A nanobody against a bacterial DUF4143 domain-containing protein

The starting nanobody sat against the strands of a bacterial DUF4143 domain-containing protein, reaching the neighbouring helices with its CDR2 and CDR3 loops. All structures and binding changes described here were computed, not measured. Residues are numbered sequentially along each chain, not by an antibody scheme.

Target: MGGAFFEGWVVGETVKAFASLGRKADIYYWRSHDGLEVDLLIQIGTKIHPVEIKLTATPTPHHLKPLNSFRKLAGKDAAEKGLLVCRVKEMKPLPENNLALPWHEFPKWLRGELEKA

Starting design: QVQLVESGGGLVQPGGSLRLSCAASGSDFSSTAMGWYRQAPGKQRELVAHILLSSIIDYADSVKGRFTISRDNAKNTVYLQMNSLKPEDTAVYYCNEGPGVYRYDGDGWYGGGDSWGQGTQVTVSS

Co-folded model of the target and the binder:
Amino acid sequence: MGGAFFEGWVVGETVKAFASLGRKADIYYWRSHDGLEVDLLIQIGTKIHPVEIKLTATPTPHHLKPLNSFRKLAGKDAAEKGLLVCRVKEMKPLPENNLALPWHEFPKWLRGELEKA
Amino acid sequence: QVQLVESGGGLVQPGGSLRLSCAASGSDFSSTAMGWYRQAPGKQRELVAHILLSSIIDYADSVKGRFTISRDNAKNTVYLQMNSLKPEDTAVYYCNEGPGVYRYDGDGWYGGGDSWGQGTQVTVSS
């Protein structure tokens, strides 16, 4: 099953997390005029969390480019960390204030962020 | 259903300014992401500017530095301030949801609305 299924699962979990709080999901797909694309943007409180979703266990710098570019564009409206939801075995920091998050930990991460907001 | 009404167009000399307004009404209007588009005769409709939330703004290269998009959430209105207008800015201007901005409604992703208003004509001519 390719990346579209994996992305669909992450979106589904996001919608469920918001719904459990009685809220409509504040999520977006974004593409700039010059082709910058981020797989998922999640608004939590006053911040927008850019999320890239990749079927990989071995993140590379190329995977981080959309996260870094979005955070530069959005300035203070962007969350401090970009999030790469992927197949790593454990949460780990990545360059440029990004975070690799195991896919199965995404729902817990999201609920934690929603509770802090 | 969402109704979008563009206004503020007109005839202006090169170097002049205009401020366009886009008033939205209806129960399904998303105020989160909006864009201004334009279409000159014989050309394809193109994005001019879009704004996500209040501060995430993107401009086409041809208008950057001359046009400013903004919004007034209390009035459910988006604006386009157009300065230093050039003949090449002549077009019908439309507002709609921003391109590449999709929101999820529980059944799927829905992008910019399929319905376009009549637009507002901007003519820059000496």

In CDR2, Leu52, Leu53 and Ile56 covered a hydrophobic surface around target Trp30 and Ile48, while Ser55 and Asp58 hydrogen-bonded to target Asp77 and His33, respectively. CDR3 paired its backbone with target Tyr29 and Arg31, and its Tyr104 and Trp109 lay against target Val11 and Ile27. Each round altered the parent sequence, the best design up to that point.

For Tyr59 to Ser with Tyr102 to Ile, the model expected binding to hold. Both positions kept their backbone hydrogen bonds, to target His33 and Tyr29 respectively, and Ile102 still leaned on Tyr29. Main-chain bonds need no particular side chain, which may explain the tolerance. The parent sequence stayed.

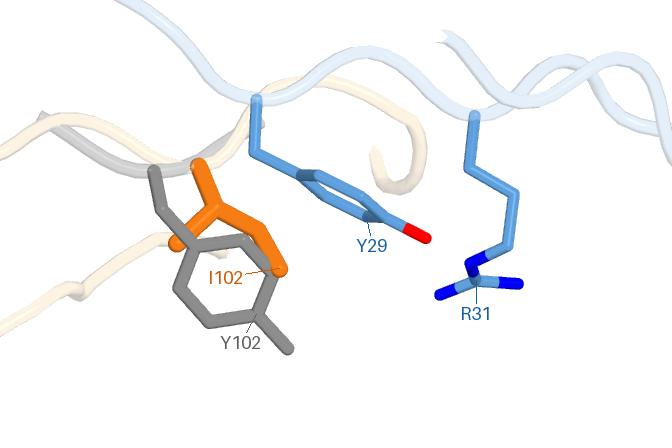
Tyr102 to Ile near target Tyr29 and Arg31, with the old side chain gray, the new one orange and target residues blue. Only one of the repeated predictions is pictured each time, with dashes for its possible hydrogen bonds; the text follows the consensus of the predictions, so the two can differ.

The next round tried Leu52 to Phe and Tyr102 to Trp; predicted binding rose. Phe52 kept target Trp30 and exchanged Ile48 for Tyr28 and Leu41, although binder His50 lost touch with Trp30. Trp102 repeated the tyrosine's contacts. A larger ring plausibly suited the aromatic patch beneath position 52, but neither change was tested alone. Both were carried forward.

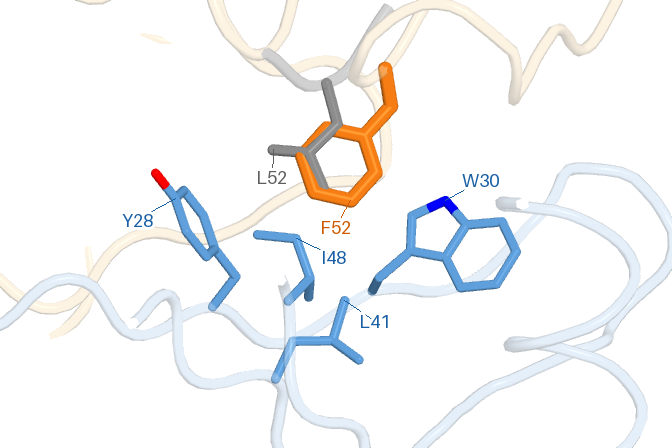
Leu52 to Phe among target Tyr28, Trp30, Leu41 and Ile48.

Changing binder Ser30 to Asn and Tyr104 to Phe left the modelled affinity about the same. Position 30, in CDR1, made no lasting contact either way. Phe104 stopped resting against target Ile27 but kept its backbone bond there and its contacts with Val11 and Val15, so the hydroxyl seemed dispensable. Neither change was kept.

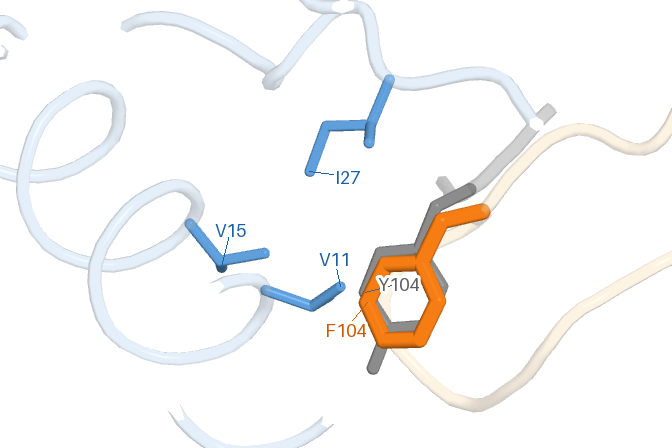
Tyr104 to Phe beside target Val11, Val15 and Ile27.

For Phe52 to Tyr, Asp105 to Ser and Trp109 to Ser, the model expected binding to fall sharply. It could not place this variant reliably. In the parent sequence, Asp105 had no regular partner, but Trp109 spanned target Val11, Ile27, Tyr28, Tyr29 and Leu40. Losing that ring, or adding a hydroxyl to the hydrophobic site of Phe52, could have been responsible. The variant was dropped.

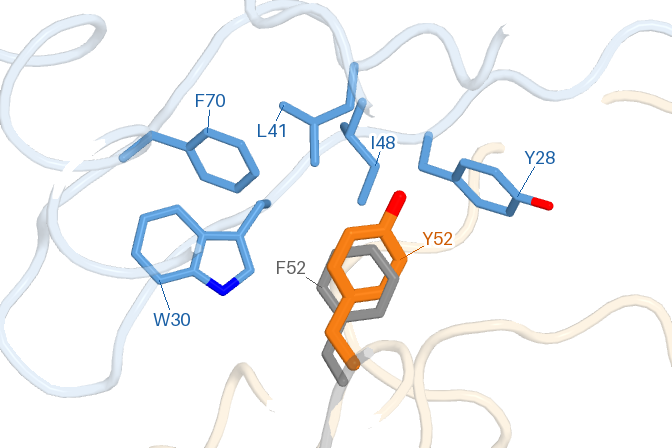
Phe52 to Tyr with target Tyr28, Trp30, Leu41, Ile48 and Phe70.

Ser54 to Arg was tried with Val101 to Ala; binding rose, according to the model. The serine's hydrogen bond to target Asp77 became a salt bridge, while position 101 only grazed the target before and after. Pairing opposite charges was the likelier source of the gain. Both changes entered the parent sequence.

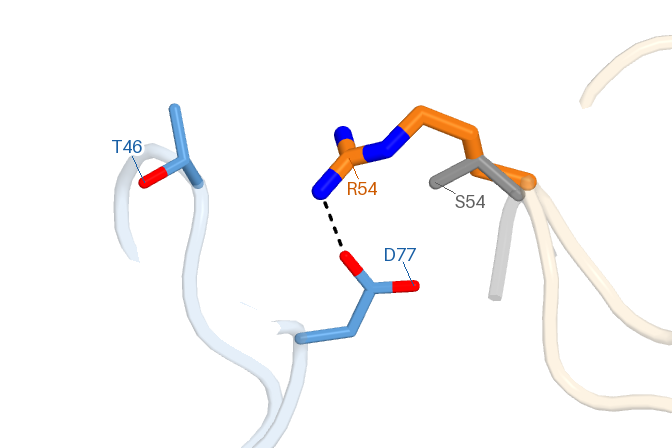
Ser54 to Arg near target Thr46 and Asp77, with the old binder laid onto the new pose.

Changing Trp102 to Lys and Trp109 to Phe decreased the predicted affinity. Lys102 gave up its backbone bond and side-chain contact with target Tyr29 for a salt bridge to Asp26 and contact with Tyr28. Phe109 retained Tyr29 but lost Ile27, Tyr28 and Leu40. The new charge pair apparently could not repay those losses, and the variant was set aside.

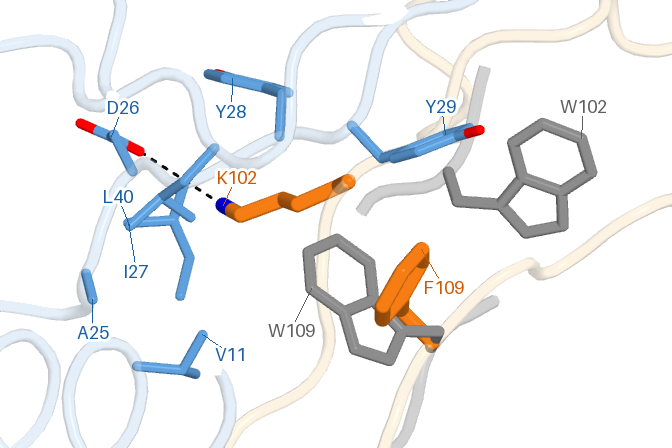
Trp109 to Phe and Trp102 to Lys around target Asp26, Ile27, Tyr28, Tyr29 and Leu40.

For Ser55 to Gly, Trp109 to Phe and Gly112 to Asp, the model expected binding to fall. Gly55 lost the hydrogen bond to target Asp77, and position 112 stayed out of the interface. Phe109 now touched Val11 and Ile27 instead of the tryptophan's wider patch, suggesting that a single ring was too small to span it. The parent sequence stood.

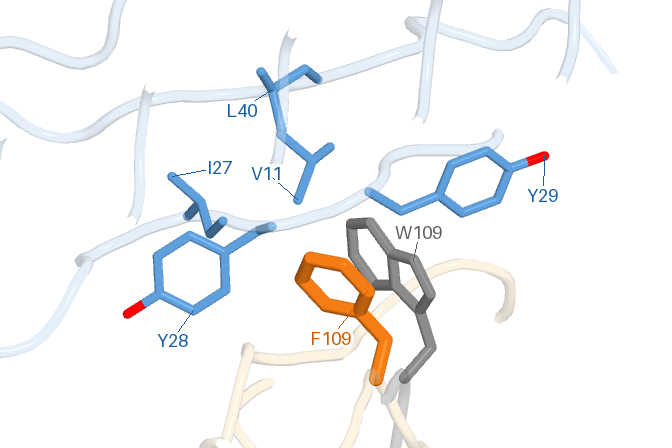
Trp109 to Phe with target Val11, Ile27, Tyr28, Tyr29 and Leu40.

Ser55 to Gly was then tried with Trp102 to Lys; predicted binding held steady. The bond from position 55 to target Asp77 vanished again, but Lys102 preserved the tryptophan's contacts with Tyr29. Tolerance of this pair pointed to Phe109 as the likely liability in the two preceding rounds. The variant was not adopted.

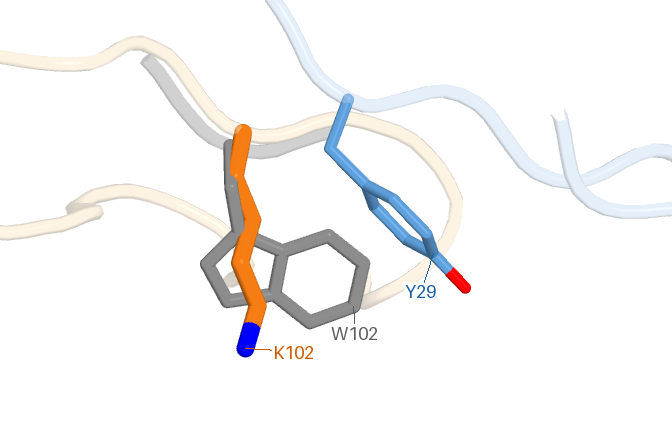
Trp102 to Lys beside target Tyr29.

Changing Trp102 to Leu and Trp109 to Tyr greatly decreased the modelled affinity. Leu102 lost the backbone bond to target Tyr29 and merely brushed the strand, while Tyr109 retained only Tyr29. Binder Arg54 also lost its salt bridge and Tyr104 its contact with target Val11, suggesting a disturbance across the interface. Both changes were discarded.

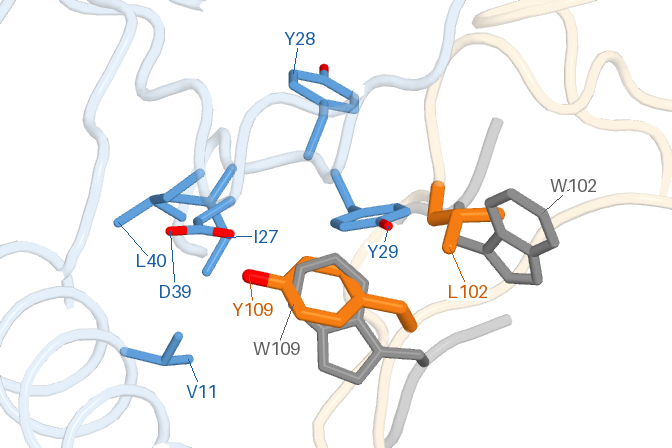
Trp109 to Tyr and Trp102 to Leu near target Val11, Ile27, Tyr28, Tyr29 and Leu40.

For Leu53 to His with Gly100 to Lys, the model expected a steep fall in binding, and no dependable pose emerged. Leu53 had rested against target Tyr28 and Ile48, and Gly100 had bonded to the backbone of Arg31. A polar ring might have suited the first site poorly, or a long side chain crowded the second. Neither was kept.

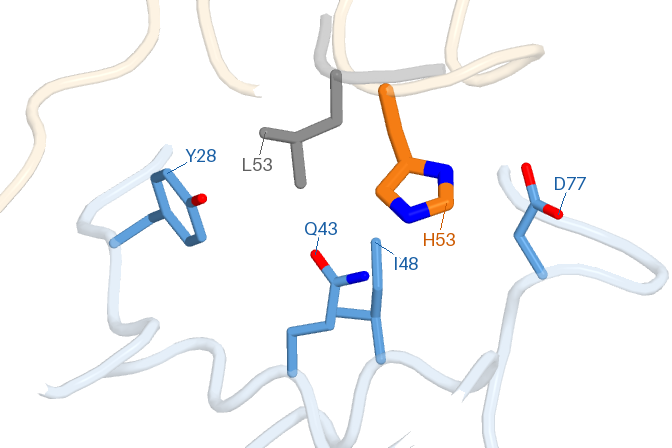
Leu53 to His with target Tyr28, Gln43, Ile48 and Asp77.

Another round tried Ser55 to Gly, Ile57 to Thr and Trp102 to Lys; predicted binding rose. Only Thr57 distinguished this variant from the earlier neutral pair, so it apparently tipped the balance, yet like the isoleucine it just skimmed target Leu73. Its effect may have been indirect, since binder Arg54 gained hydrogen bonds to target Gln43 and the backbone of Thr46. Meanwhile Gly55 and Lys102 had no lasting contacts, Gly100 lost its bond to target Arg31, and Ile56 left target Trp30 and Phe70. All three changes were carried forward.

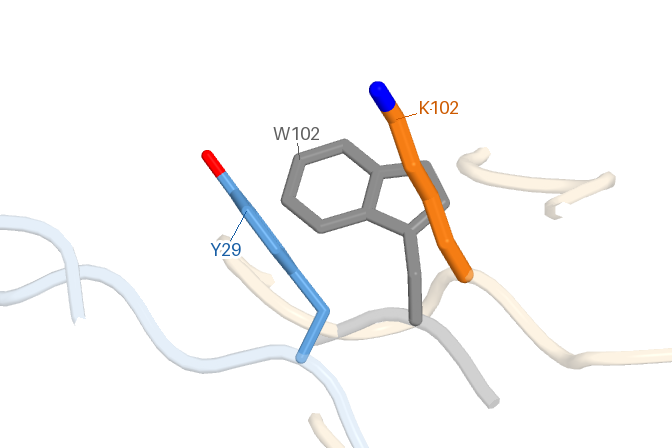
Trp102 to Lys next to target Tyr29.

Changing Asp105 to Asn and Trp109 to Phe sharply decreased the predicted affinity. Position 105 remained without a partner. Phe109 held target Tyr28 and Tyr29 but lost Ile27 and Leu40, and binder Thr32 slipped off Tyr28. Once more the smaller ring seemed unable to cover the patch, and the parent sequence stayed.

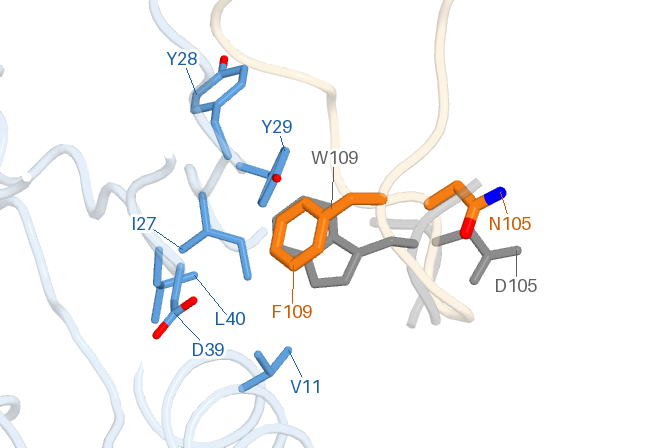
Trp109 to Phe and Asp105 to Asn, with target Val11, Ile27, Tyr28, Tyr29 and Leu40.

For Leu53 to His with Ile56 to Val, the model expected binding to fall steeply and could not settle on a complex. Ile56 had reached target Leu73 and Ala74, which a shorter valine might miss. His53 had now appeared in both this collapse and an earlier one, making it a suspect, though never in isolation. The variant was rejected.

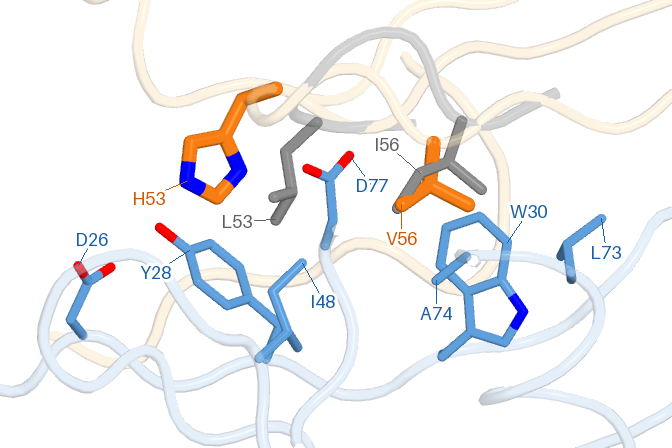
Ile56 to Val and Leu53 to His near target Tyr28, Trp30, Ile48, Leu73 and Ala74.

Asp58 to Ala was tried with Tyr104 to Gly; modelled binding dropped sharply, leaving no trustworthy pose. Asp58 had hydrogen-bonded to the side chain and backbone of target His33, and Tyr104 had covered Val11, Val15 and Ile27. A polar anchor and a hydrophobic one were removed together, so their shares of the loss were unknown. Neither change was retained.

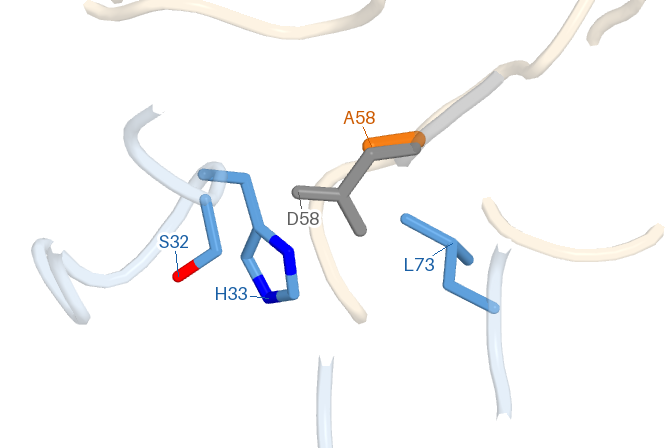
Asp58 to Ala near target Ser32, His33 and Leu73, with the variant laid onto the earlier design's pose.

Changing Leu53 to Ile and Asp105 to Asn increased the predicted affinity. Ile53 met target Tyr28 and Ile48 as leucine had, Asn105 stayed clear of the target, and binder Tyr104 lost Val15. The contacts did not explain the gain. Both changes were kept.

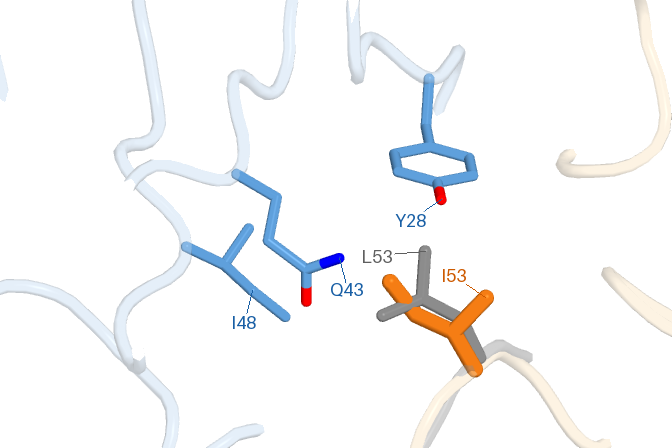
Leu53 to Ile beside target Tyr28, Gln43 and Ile48.

This last variant was the best overall, with a confidently modelled interface and predicted binding far better than the start. It carried Phe52, Ile53, Arg54, Gly55, Thr57, Ala101, Lys102 and Asn105.

Final design: QVQLVESGGGLVQPGGSLRLSCAASGSDFSSTAMGWYRQAPGKQRELVAHIFIRGITDYADSVKGRFTISRDNAKNTVYLQMNSLKPEDTAVYYCNEGPGAKRYNGDGWYGGGDSWGQGTQVTVSS

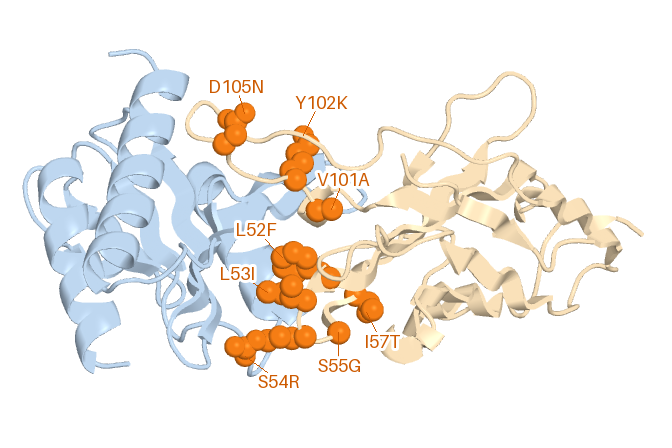
The final complex, with the target pale blue, the binder pale orange and side chains that differ from the start as orange spheres.

Against this target, the predictions favored hydrophobic cover for the strands, flanked by polar anchors. That meant tryptophan at binder position 109 over target Ile27, Tyr28, Tyr29 and Leu40, phenylalanine at 52 over Tyr28, Trp30 and Leu41, and a branched aliphatic residue at 53 against Tyr28 and Ile48. The best design also placed arginine at 54 toward target Asp77, Gln43 and Thr46, and retained isoleucine at 56 against Leu73 and Ala74, aspartate at 58 for His33, and an aromatic ring at 104 beside Val11. Positions 55, 59 and 102 were more forgiving. Although changes were always tested in combination, the predictions argued against histidine at 53, stripping the side chains from 58 and 104 together, and, most consistently, anything smaller than tryptophan at 109.